# Designing an antibody Fv against a Rhizobium DUF982 protein

The target was a DUF982 domain-containing protein from an unclassified Rhizobium, and the sequence used may be just one domain of it.

Target sequence: MTDILWTKPVKVATGRGYRVVAGPSQALDCLENWQGGKGRFYSHARDICRSALAAPEKAGKAREAFVAAHLDAAIPFA

Its site combined a helical surface (S25, Q26, L28, D29, E32, N33, R46, R50 and L53) with R19 on a strand and the N-terminal loop from M1 to L5. The binder was an antibody Fv, with residues numbered sequentially along each chain.

Starting design: VH: QVQLQQSRAELARPGASVKMSCKASGYTFTDYSYQWVKQRPGQALEWIGYILAFNGDTKNNQKFKDKATLTADKSSSTAYMQLSSLTSDDSAVYYCARGINRYDYWGQGTTLTVSS VL: DIVLTQSPAILSVTPGDSVSLSCRASQSVITNLHWYQQRSHESPRLLITYATILQSGIPSRFSGNGSGTDFTLNINSVETEDFGMYFCQQSISLPRTFGGGTKLEIK

A model of the two together, with the target as the first chain:
Amino acid sequence: MTDILWTKPVKVATGRGYRVVAGPSQALDCLENWQGGKGRFYSHARDICRSALAAPEKAGKAREAFVAAHLDAAIPFA
Amino acid sequence: QVQLQQSRAELARPGASVKMSCKASGYTFTDYSYQWVKQRPGQALEWIGYILAFNGDTKNNQKFKDKATLTADKSSSTAYMQLSSLTSDDSAVYYCARGINRYDYWGQGTTLTVSS
Amino acid sequence: DIVLTQSPAILSVTPGDSVSLSCRASQSVITNLHWYQQRSHESPRLLITYATILQSGIPSRFSGNGSGTDFTLNINSVETEDFGMYFCQQSISLPRTFGGGTKLEIK
Repeated sequence: MTDILWTKPVKVATGRGYRVVAGPSQALDCLENWQGGKGRFYSHARDICRSALAAPEKAGKAREAFVAAHLDAAIPFA
Repeated sequence: QVQLQQSRAELARPGASVKMSCKASGYTFTDYSYQWVKQRPGQALEWIGYILAFNGDTKNNQKFKDKATLTADKSSSTAYMQLSSLTSDDSAVYYCARGINRYDYWGQGTTLTVSS
Repeated sequence: DIVLTQSPAILSVTPGDSVSLSCRASQSVITNLHWYQQRSHESPRLLITYATILQSGIPSRFSGNGSGTDFTLNINSVETEDFGMYFCQQSISLPRTFGGGTKLEIK
């Protein structure tokens, strides 16, 4: 069974390159190794990505929260 | 420093059960998922499953669905795996590792020997 | 299940040689492919994550490339501490799966 995936992945900056983040589990991996500030956007993204691992209907909200955490931390994404 | 300390080697008879532990230290236990992996001598690693320490949710390899039960105890920062109905095929080294997708720290392994 | 096939099974080299280890997935894993080293009687050690990202604390002589189904681990100028088993792992699908490994041994 493929992990829950977003229909549109997020590419996040990693030094000189980009990493493809294709769903909530990969997003949690980013958040486990988060290098930005760990404020409320970070905490919300982590919480909803955890919830989305068992709840496909939350996948969209997890993506939005993950993007918002990057915007808050000024970490480039595409 | 991040450390995962696993319980000592086990010797068991066929049909018995064993419960192994994986104690985390040096970081917040509930921030991570914990993987369990089986390695028989000279063989590829087999993924058993993972547990989210935050809420106890698990994902299990279908092959181990009735063999392995994963639990976590937040108060002791310890993940557990219980293996039931043991056979000689269960003789292996069992590893715990942290992380949801990439496993950046591993325990030292627990050797299980099942002998008649 | 996604099968990861590693080649060669055994790679015999002299320290200072540069080598490439292959991992092929039975279906696309995008870039959700990770590389580990396991020396004799030790736990696995993460080297490369997400196909190309060098794990903190790993020497720069290690590098990874690939996407989709074909992946390579490169070791430039093998050192004596590099001998051991190398295996890949995918994280796009359940169950998670590991390759059978490549043994890097001294010639």

All structures and binding effects described here were predicted by computer, and none was measured in a laboratory. Each design was made from, and compared with, the best one so far, called the reference. The starting design was the first reference.

## Design 1

Heavy-chain R102K with light-chain L94I gave weaker predicted binding. In CDR-H3, R102 had formed a salt bridge with target D29 and a hydrogen bond with target N33. Lysine stayed against D29 but made neither bond, perhaps because it lacks arginine's broad, multi-donor tip. Light-chain I94 kept the backbone hydrogen bond to target M1, although neighbouring S93 lost its own.

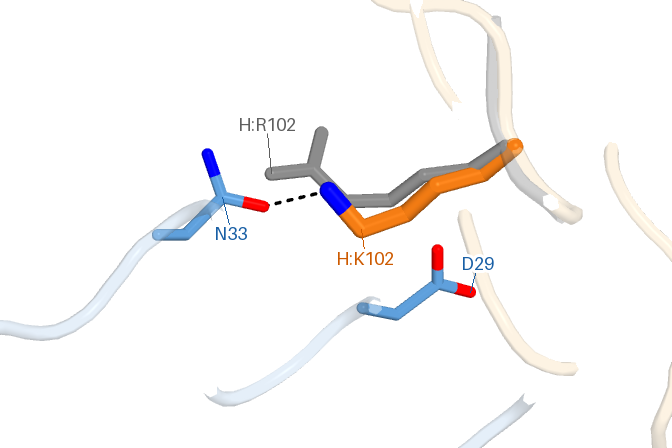
Heavy-chain R102K beside target D29 and N33, with the old side chain in gray, the new one in orange and target residues in blue. Here and below, any dashes link polar atoms that lie close in one sampled model; some don't hold up in repeat predictions, and the text doesn't count them.

## Design 2

Heavy-chain D31G and I100S scored far below the reference. The calculation could not place this binder reliably, so only the old contacts offered clues. Heavy-chain D31 had paired with target R46, and I100 had rested against target L28, D29 and E32. Glycine removed a charge and serine much of a nonpolar surface, and either loss could have mattered.

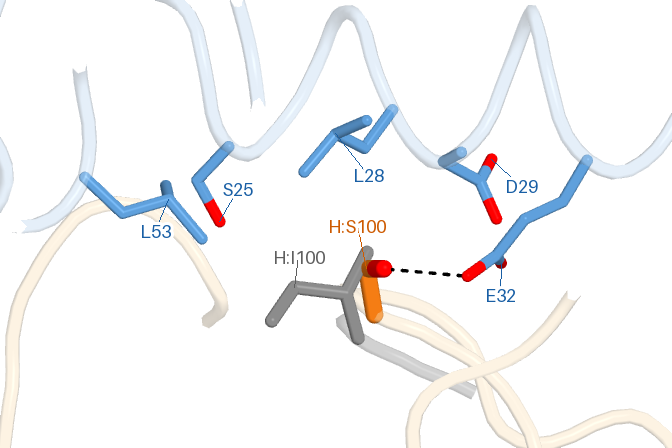
Heavy-chain I100S with target S25, L28, D29, E32 and L53.

## Design 3

Combining heavy-chain D31E and N101K with light-chain Y50D and I92R made a poorer predicted binder. Heavy-chain E31 paired with target K38 instead of R46. Heavy-chain K101 reached target D3 and still bonded to S25, but no longer to its backbone. Light-chain D50 formed a salt bridge with target R19 while giving up tyrosine's contacts with D29, and light-chain R92 kept the backbone bond to target D3. The new charge pairs apparently did not repay what was displaced.

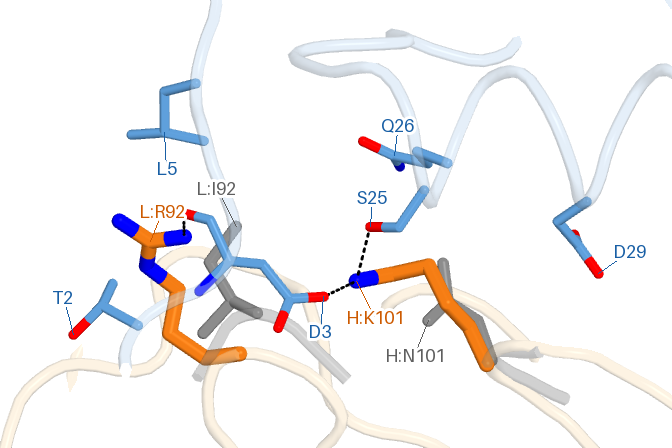
Heavy-chain N101K and light-chain I92R near target T2, D3, L5, S25, Q26 and D29.

## Design 4

Heavy-chain N101R and light-chain Y50E were disfavored by the calculation. Heavy-chain R101 lost asparagine's hydrogen bonds to target S25 and brought a positive charge near target R19. Light-chain E50 made a salt bridge with R19 but sat close to the acidic target D29. With opposite charges so near each other on the target, a side chain attracted to one was probably repelled by the other.

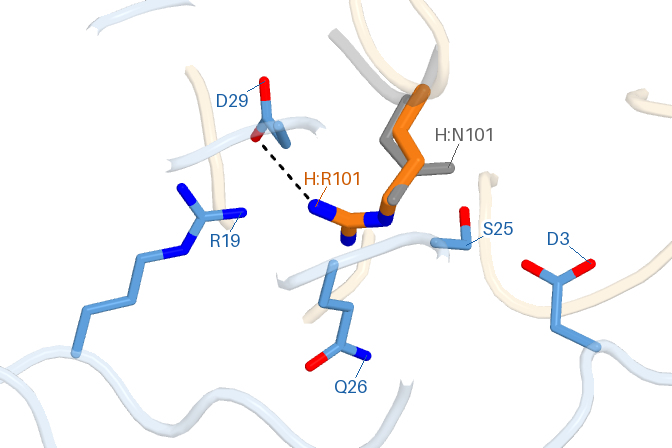
Heavy-chain N101R with target D3, R19, S25, Q26 and D29.

## Design 5

With heavy-chain F54Y and N101D and light-chain Q55E and I92L, predicted binding was weaker. The Fv was modelled in a different position. Heavy-chain Y54 lay against target H44, I48 and K61 instead of R50, and heavy-chain D101 left target S25 for a salt bridge with R63. Light-chain E55 and L92 only grazed the target. The move left little to learn about how each change suited the original site.

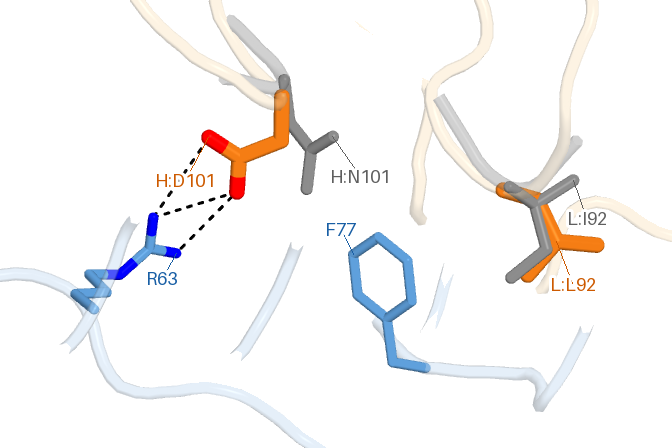
Heavy-chain N101D and light-chain I92L with target R63 and F77, the old binder being laid onto the new pose.

## Design 6

Light-chain I53W and R96G were expected to hurt binding greatly, and no dependable model of the complex emerged. Light-chain I53 had leaned on target R19, where tryptophan may have been too bulky. Light-chain R96, in CDR-L3, had held target D3 in a salt bridge that glycine could not supply.

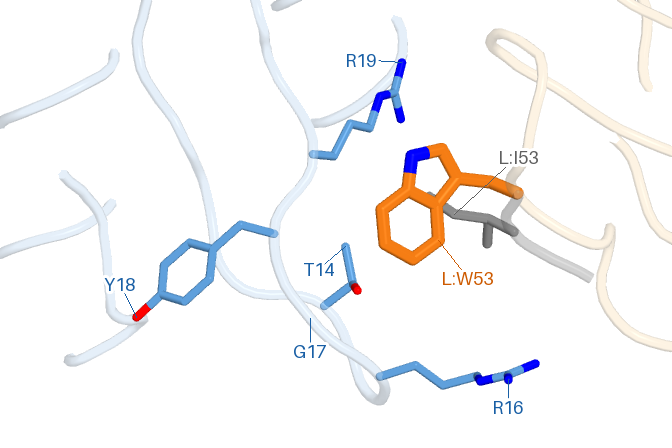
Light-chain I53W with target T14, R16, G17, Y18 and R19.

## Design 7

Heavy-chain Y32R, F54I, D57W and G99L produced a much poorer predicted binder, with an uncertain position on the target. The changes removed the aromatic rings that heavy-chain Y32 and F54 had laid against target E32 and R50. They also added bulk at heavy-chain 57 and 99, which had made little or no contact. Lost ring surface and crowding were both plausible causes.

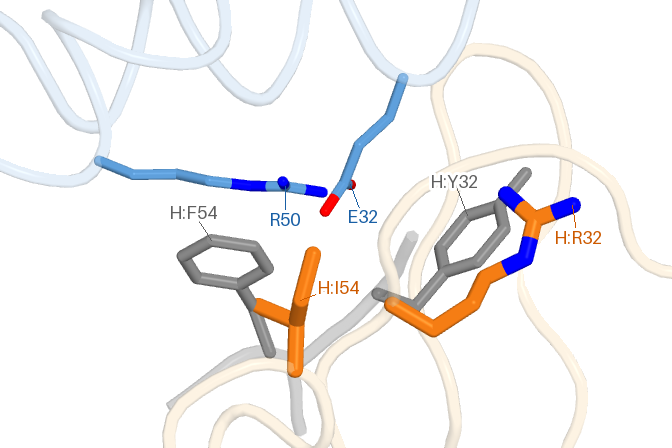
Heavy-chain Y32R and F54I with target E32 and R50, the variant being laid onto the earlier design's pose.

## Design 8

Heavy-chain N101R, this time with heavy-chain D104S, scored far below the reference and could not be docked with confidence. Arginine again replaced the compact partner of target S25, while D104 had only brushed target N33. Together the changes made CDR-H3 more positive, which may have been unhelpful near target R19.

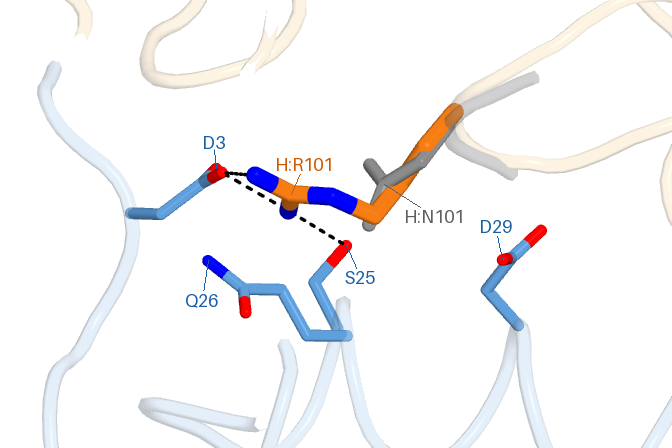
Heavy-chain N101R with target D3, S25, Q26 and D29.

## Design 9

Predicted binding was far weaker after heavy-chain T30V, Y32I, D57N and I100V, and the binding mode was unresolved. Heavy-chain T30 had bonded to target R50 through its backbone, which valine could in principle also do. The likelier costs were the lost ring against target E32 and the shorter side chain facing target L28, though neither was tested alone.

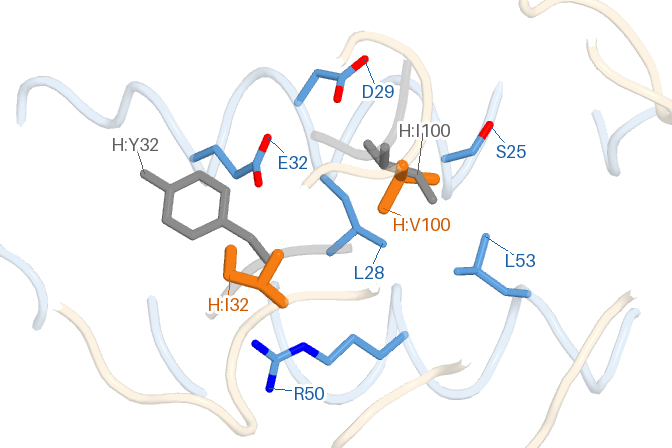
Heavy-chain I100V and Y32I with target S25, L28, D29, E32, R50 and L53.

## Design 10

The calculation strongly disfavored heavy-chain R102Y with light-chain I30S, and found no convincing placement. Light-chain I30 had made only glancing contact with target A22. Suspicion therefore fell on heavy-chain 102, where a neutral tyrosine could not replace the salt bridge to target D29.

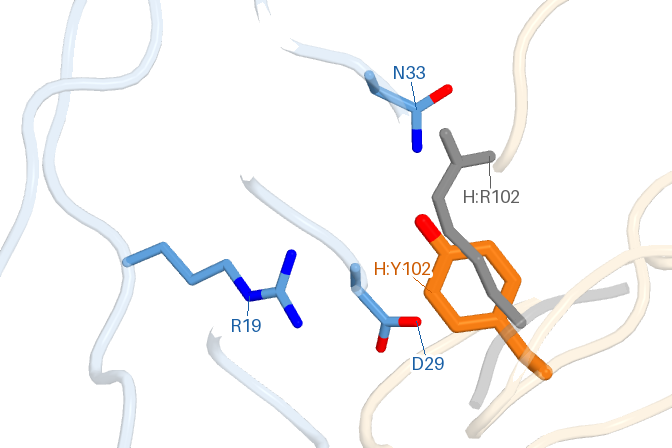
Heavy-chain R102Y beside target R19, D29 and N33.

## Design 11

Heavy-chain F54H, G99S and R102H plus light-chain R96S were expected to hurt badly. No reliable complex was obtained. The arginines that had paired with target D29 and D3 were both gone, and histidine, usually neutral, was an unlikely substitute at heavy-chain 102. The ring facing target R50 also became smaller and more polar.

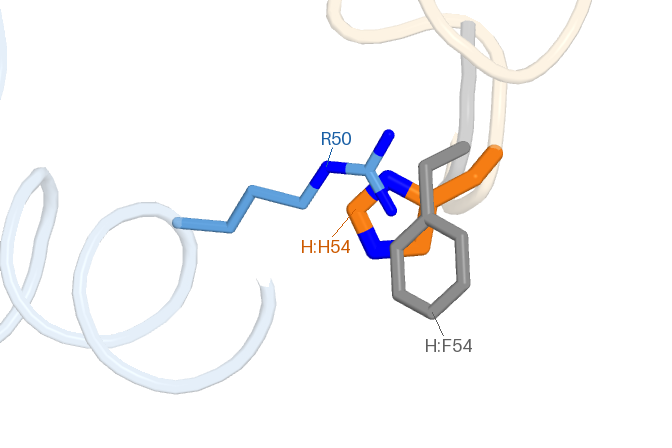
Heavy-chain F54H with target R50, the variant being laid onto the earlier design's pose.

## Design 12

Heavy-chain F54Y and I100P with light-chain I30L and I92L gave a far poorer predicted binder whose placement remained in doubt. Most of these changes were conservative. Proline was the exception, since it restricts the backbone and lacks an amide hydrogen, and it may have distorted CDR-H3 where I100 had met target L28, D29 and E32.

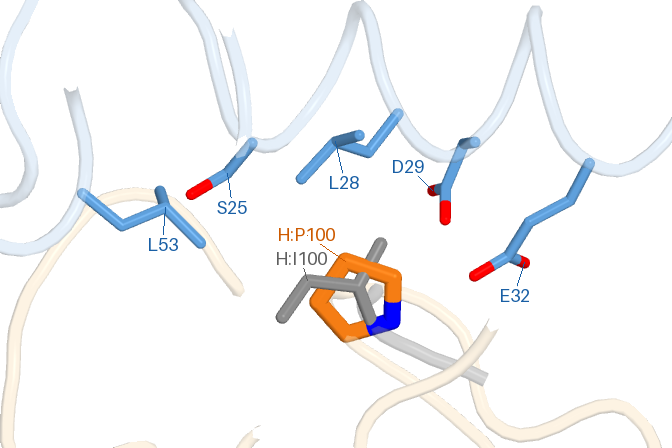
Heavy-chain I100P with target S25, L28, D29, E32 and L53.

## Design 13

Heavy-chain Y32F and light-chain I92L scored above the reference. Heavy-chain F32 still lay against target E32, so that contact did not need the hydroxyl. Light-chain L92 kept the backbone bond to target D3 and the contact with L5, and also reached T2. Light-chain S93 switched its hydrogen bond from target M1 to T2. Leucine's different branching may have suited this loop, although the two changes were not separated here. Both were carried into the new reference.

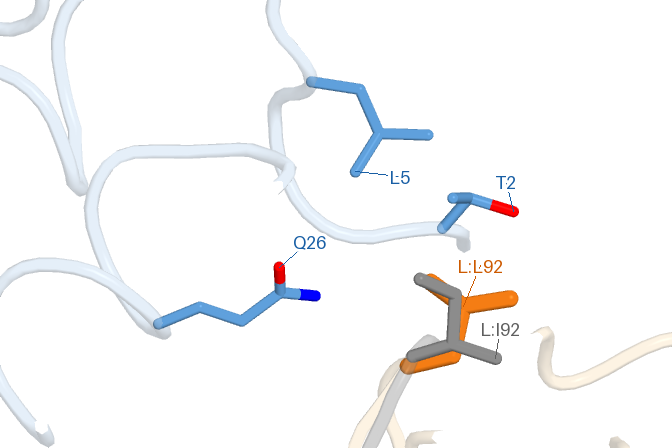
Light-chain I92L with target T2, L5 and Q26.

## Design 14

Adding heavy-chain F54Y and D104N made predicted binding stronger. Y54 covered target R50 as phenylalanine had. Heavy-chain D104 had lacked a steady partner, whereas N104 hydrogen-bonded to target N33. The amide could both donate and accept hydrogen bonds, and it removed a negative charge near an acidic helix. That plausibly contributed, even though heavy-chain R102 now lay near the like-charged target R19. This design became the reference.

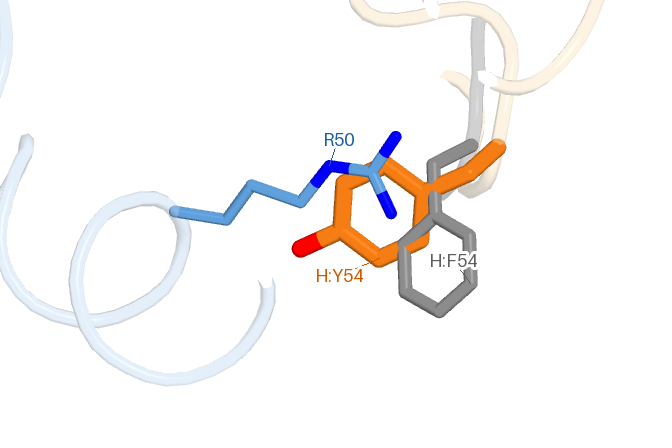
Heavy-chain F54Y against target R50.

## Design 15

Heavy-chain F32Y with light-chain I30G, Y50S and L94T was favored by the calculation. The restored heavy-chain Y32 stayed against target E32. Light-chain S50 kept a hydrogen bond and close contact with target R19 but let go of D29. Light-chain T94 retained the backbone bond to target M1, and position 30 had no steady contact before or after.

Elsewhere, heavy-chain D31 and R102 gained backbone hydrogen bonds to target R50 and D29, respectively. Smaller light-chain side chains may have let the heavy chain settle closer, but no single change could be credited. All four were carried forward.

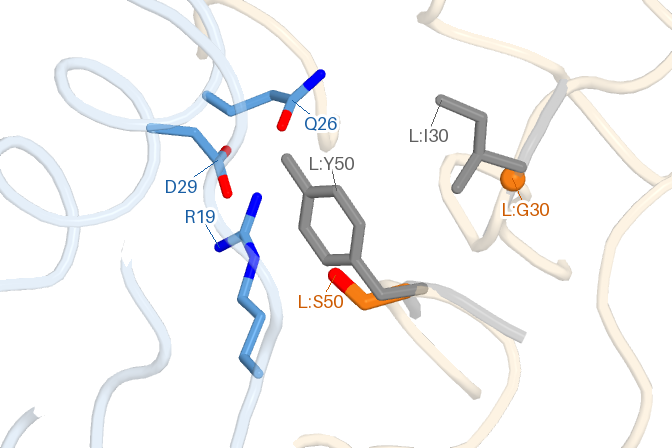
Light-chain Y50S and I30G with target R19, Q26 and D29.

## Design 16

Heavy-chain Y54F and I100L with light-chain L92I and T94L scored far below the reference. Three of these restored starting residues, and of those, light-chain I92 lost the contact with target T2. Heavy-chain L100 shifted toward target S25, giving up isoleucine's contact and backbone hydrogen bond with E32. Heavy-chain N101 loosened its hold on target S25 while bonding to R19 and D29, and heavy-chain D31 lost its backbone bond to target R50. Leucine may have reseated CDR-H3, but the reversions could also have contributed.

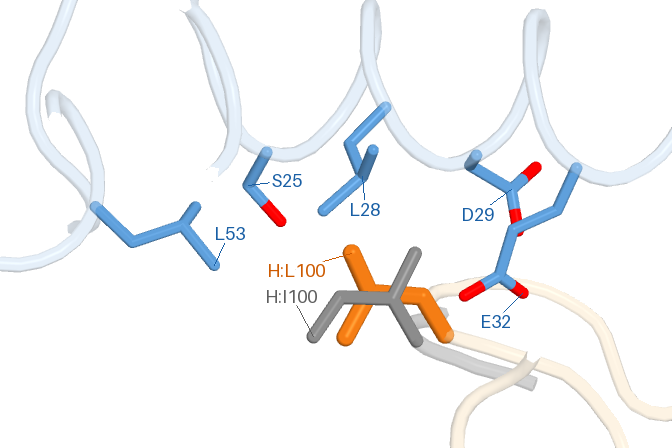
Heavy-chain I100L with target S25, L28, D29, E32 and L53.

## Design 17

Heavy-chain Y32D and S33H left predicted binding much weaker, with no trustworthy arrangement of the complex. In the reference, both positions had engaged target E32, Y32 by close contact and S33 through backbone and side-chain hydrogen bonds. Aspartate probably put like charges together, and histidine may have been too large for serine's place.

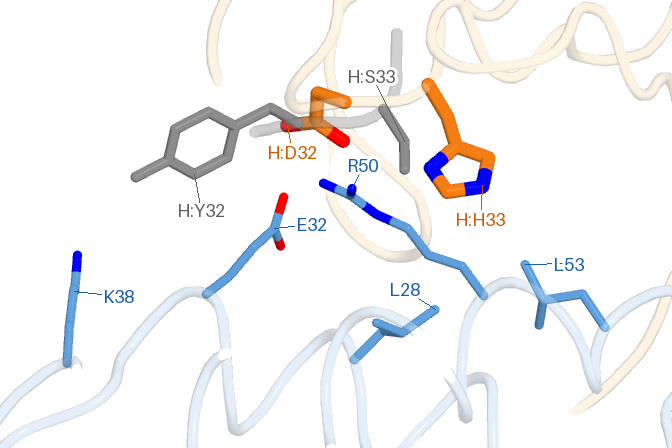
Heavy-chain S33H and Y32D with target L28, E32, K38, R50 and L53.

## The final design

Design 15 was the best overall, a far better predicted binder than the start, with a confidently modelled interface. It differed from the start by heavy-chain F54Y and D104N and light-chain I30G, Y50S, I92L and L94T.

Final sequence: VH: QVQLQQSRAELARPGASVKMSCKASGYTFTDYSYQWVKQRPGQALEWIGYILAYNGDTKNNQKFKDKATLTADKSSSTAYMQLSSLTSDDSAVYYCARGINRYNYWGQGTTLTVSS VL: DIVLTQSPAILSVTPGDSVSLSCRASQSVGTNLHWYQQRSHESPRLLITSATILQSGIPSRFSGNGSGTDFTLNINSVETEDFGMYFCQQSLSTPRTFGGGTKLEIK

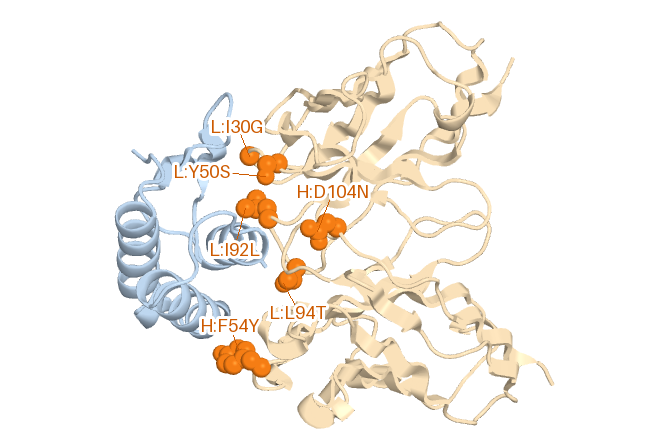
The whole final complex, with the target in pale blue, the binder in pale orange and side chains that differ from the start as orange spheres.

## What the target wanted from a binder

The predictions favored a CDR-H3 closely fitted to the target's helix: heavy-chain I100 against L28, D29 and E32, N101 bonding to S25, R102 pairing with D29, and N104 bonding to N33. Every design that replaced heavy-chain 100, 101 or 102 scored lower, even with a similar residue, though always alongside other changes.

Elsewhere on the heavy chain, they favored an aromatic ring at 32 and a small hydrogen-bonding serine at 33 for target E32, aspartate at 31 for target R46, and tyrosine at 54 over target R50. On the light chain, they favored a small neutral residue at 50 and isoleucine at 53 for target R19, leucine at 92 by target T2, and arginine at 96 for target D3. Backbone bonds from light-chain 92 and 94 held the target's N-terminal loop.

The calculation disfavored designs that removed either salt-bridging arginine, lost the ring at heavy-chain 32, or put a charge at heavy-chain 101 or light-chain 50, near the target's adjacent R19 and D29. Predicted gains came with neutral replacements around an intact core of contacts.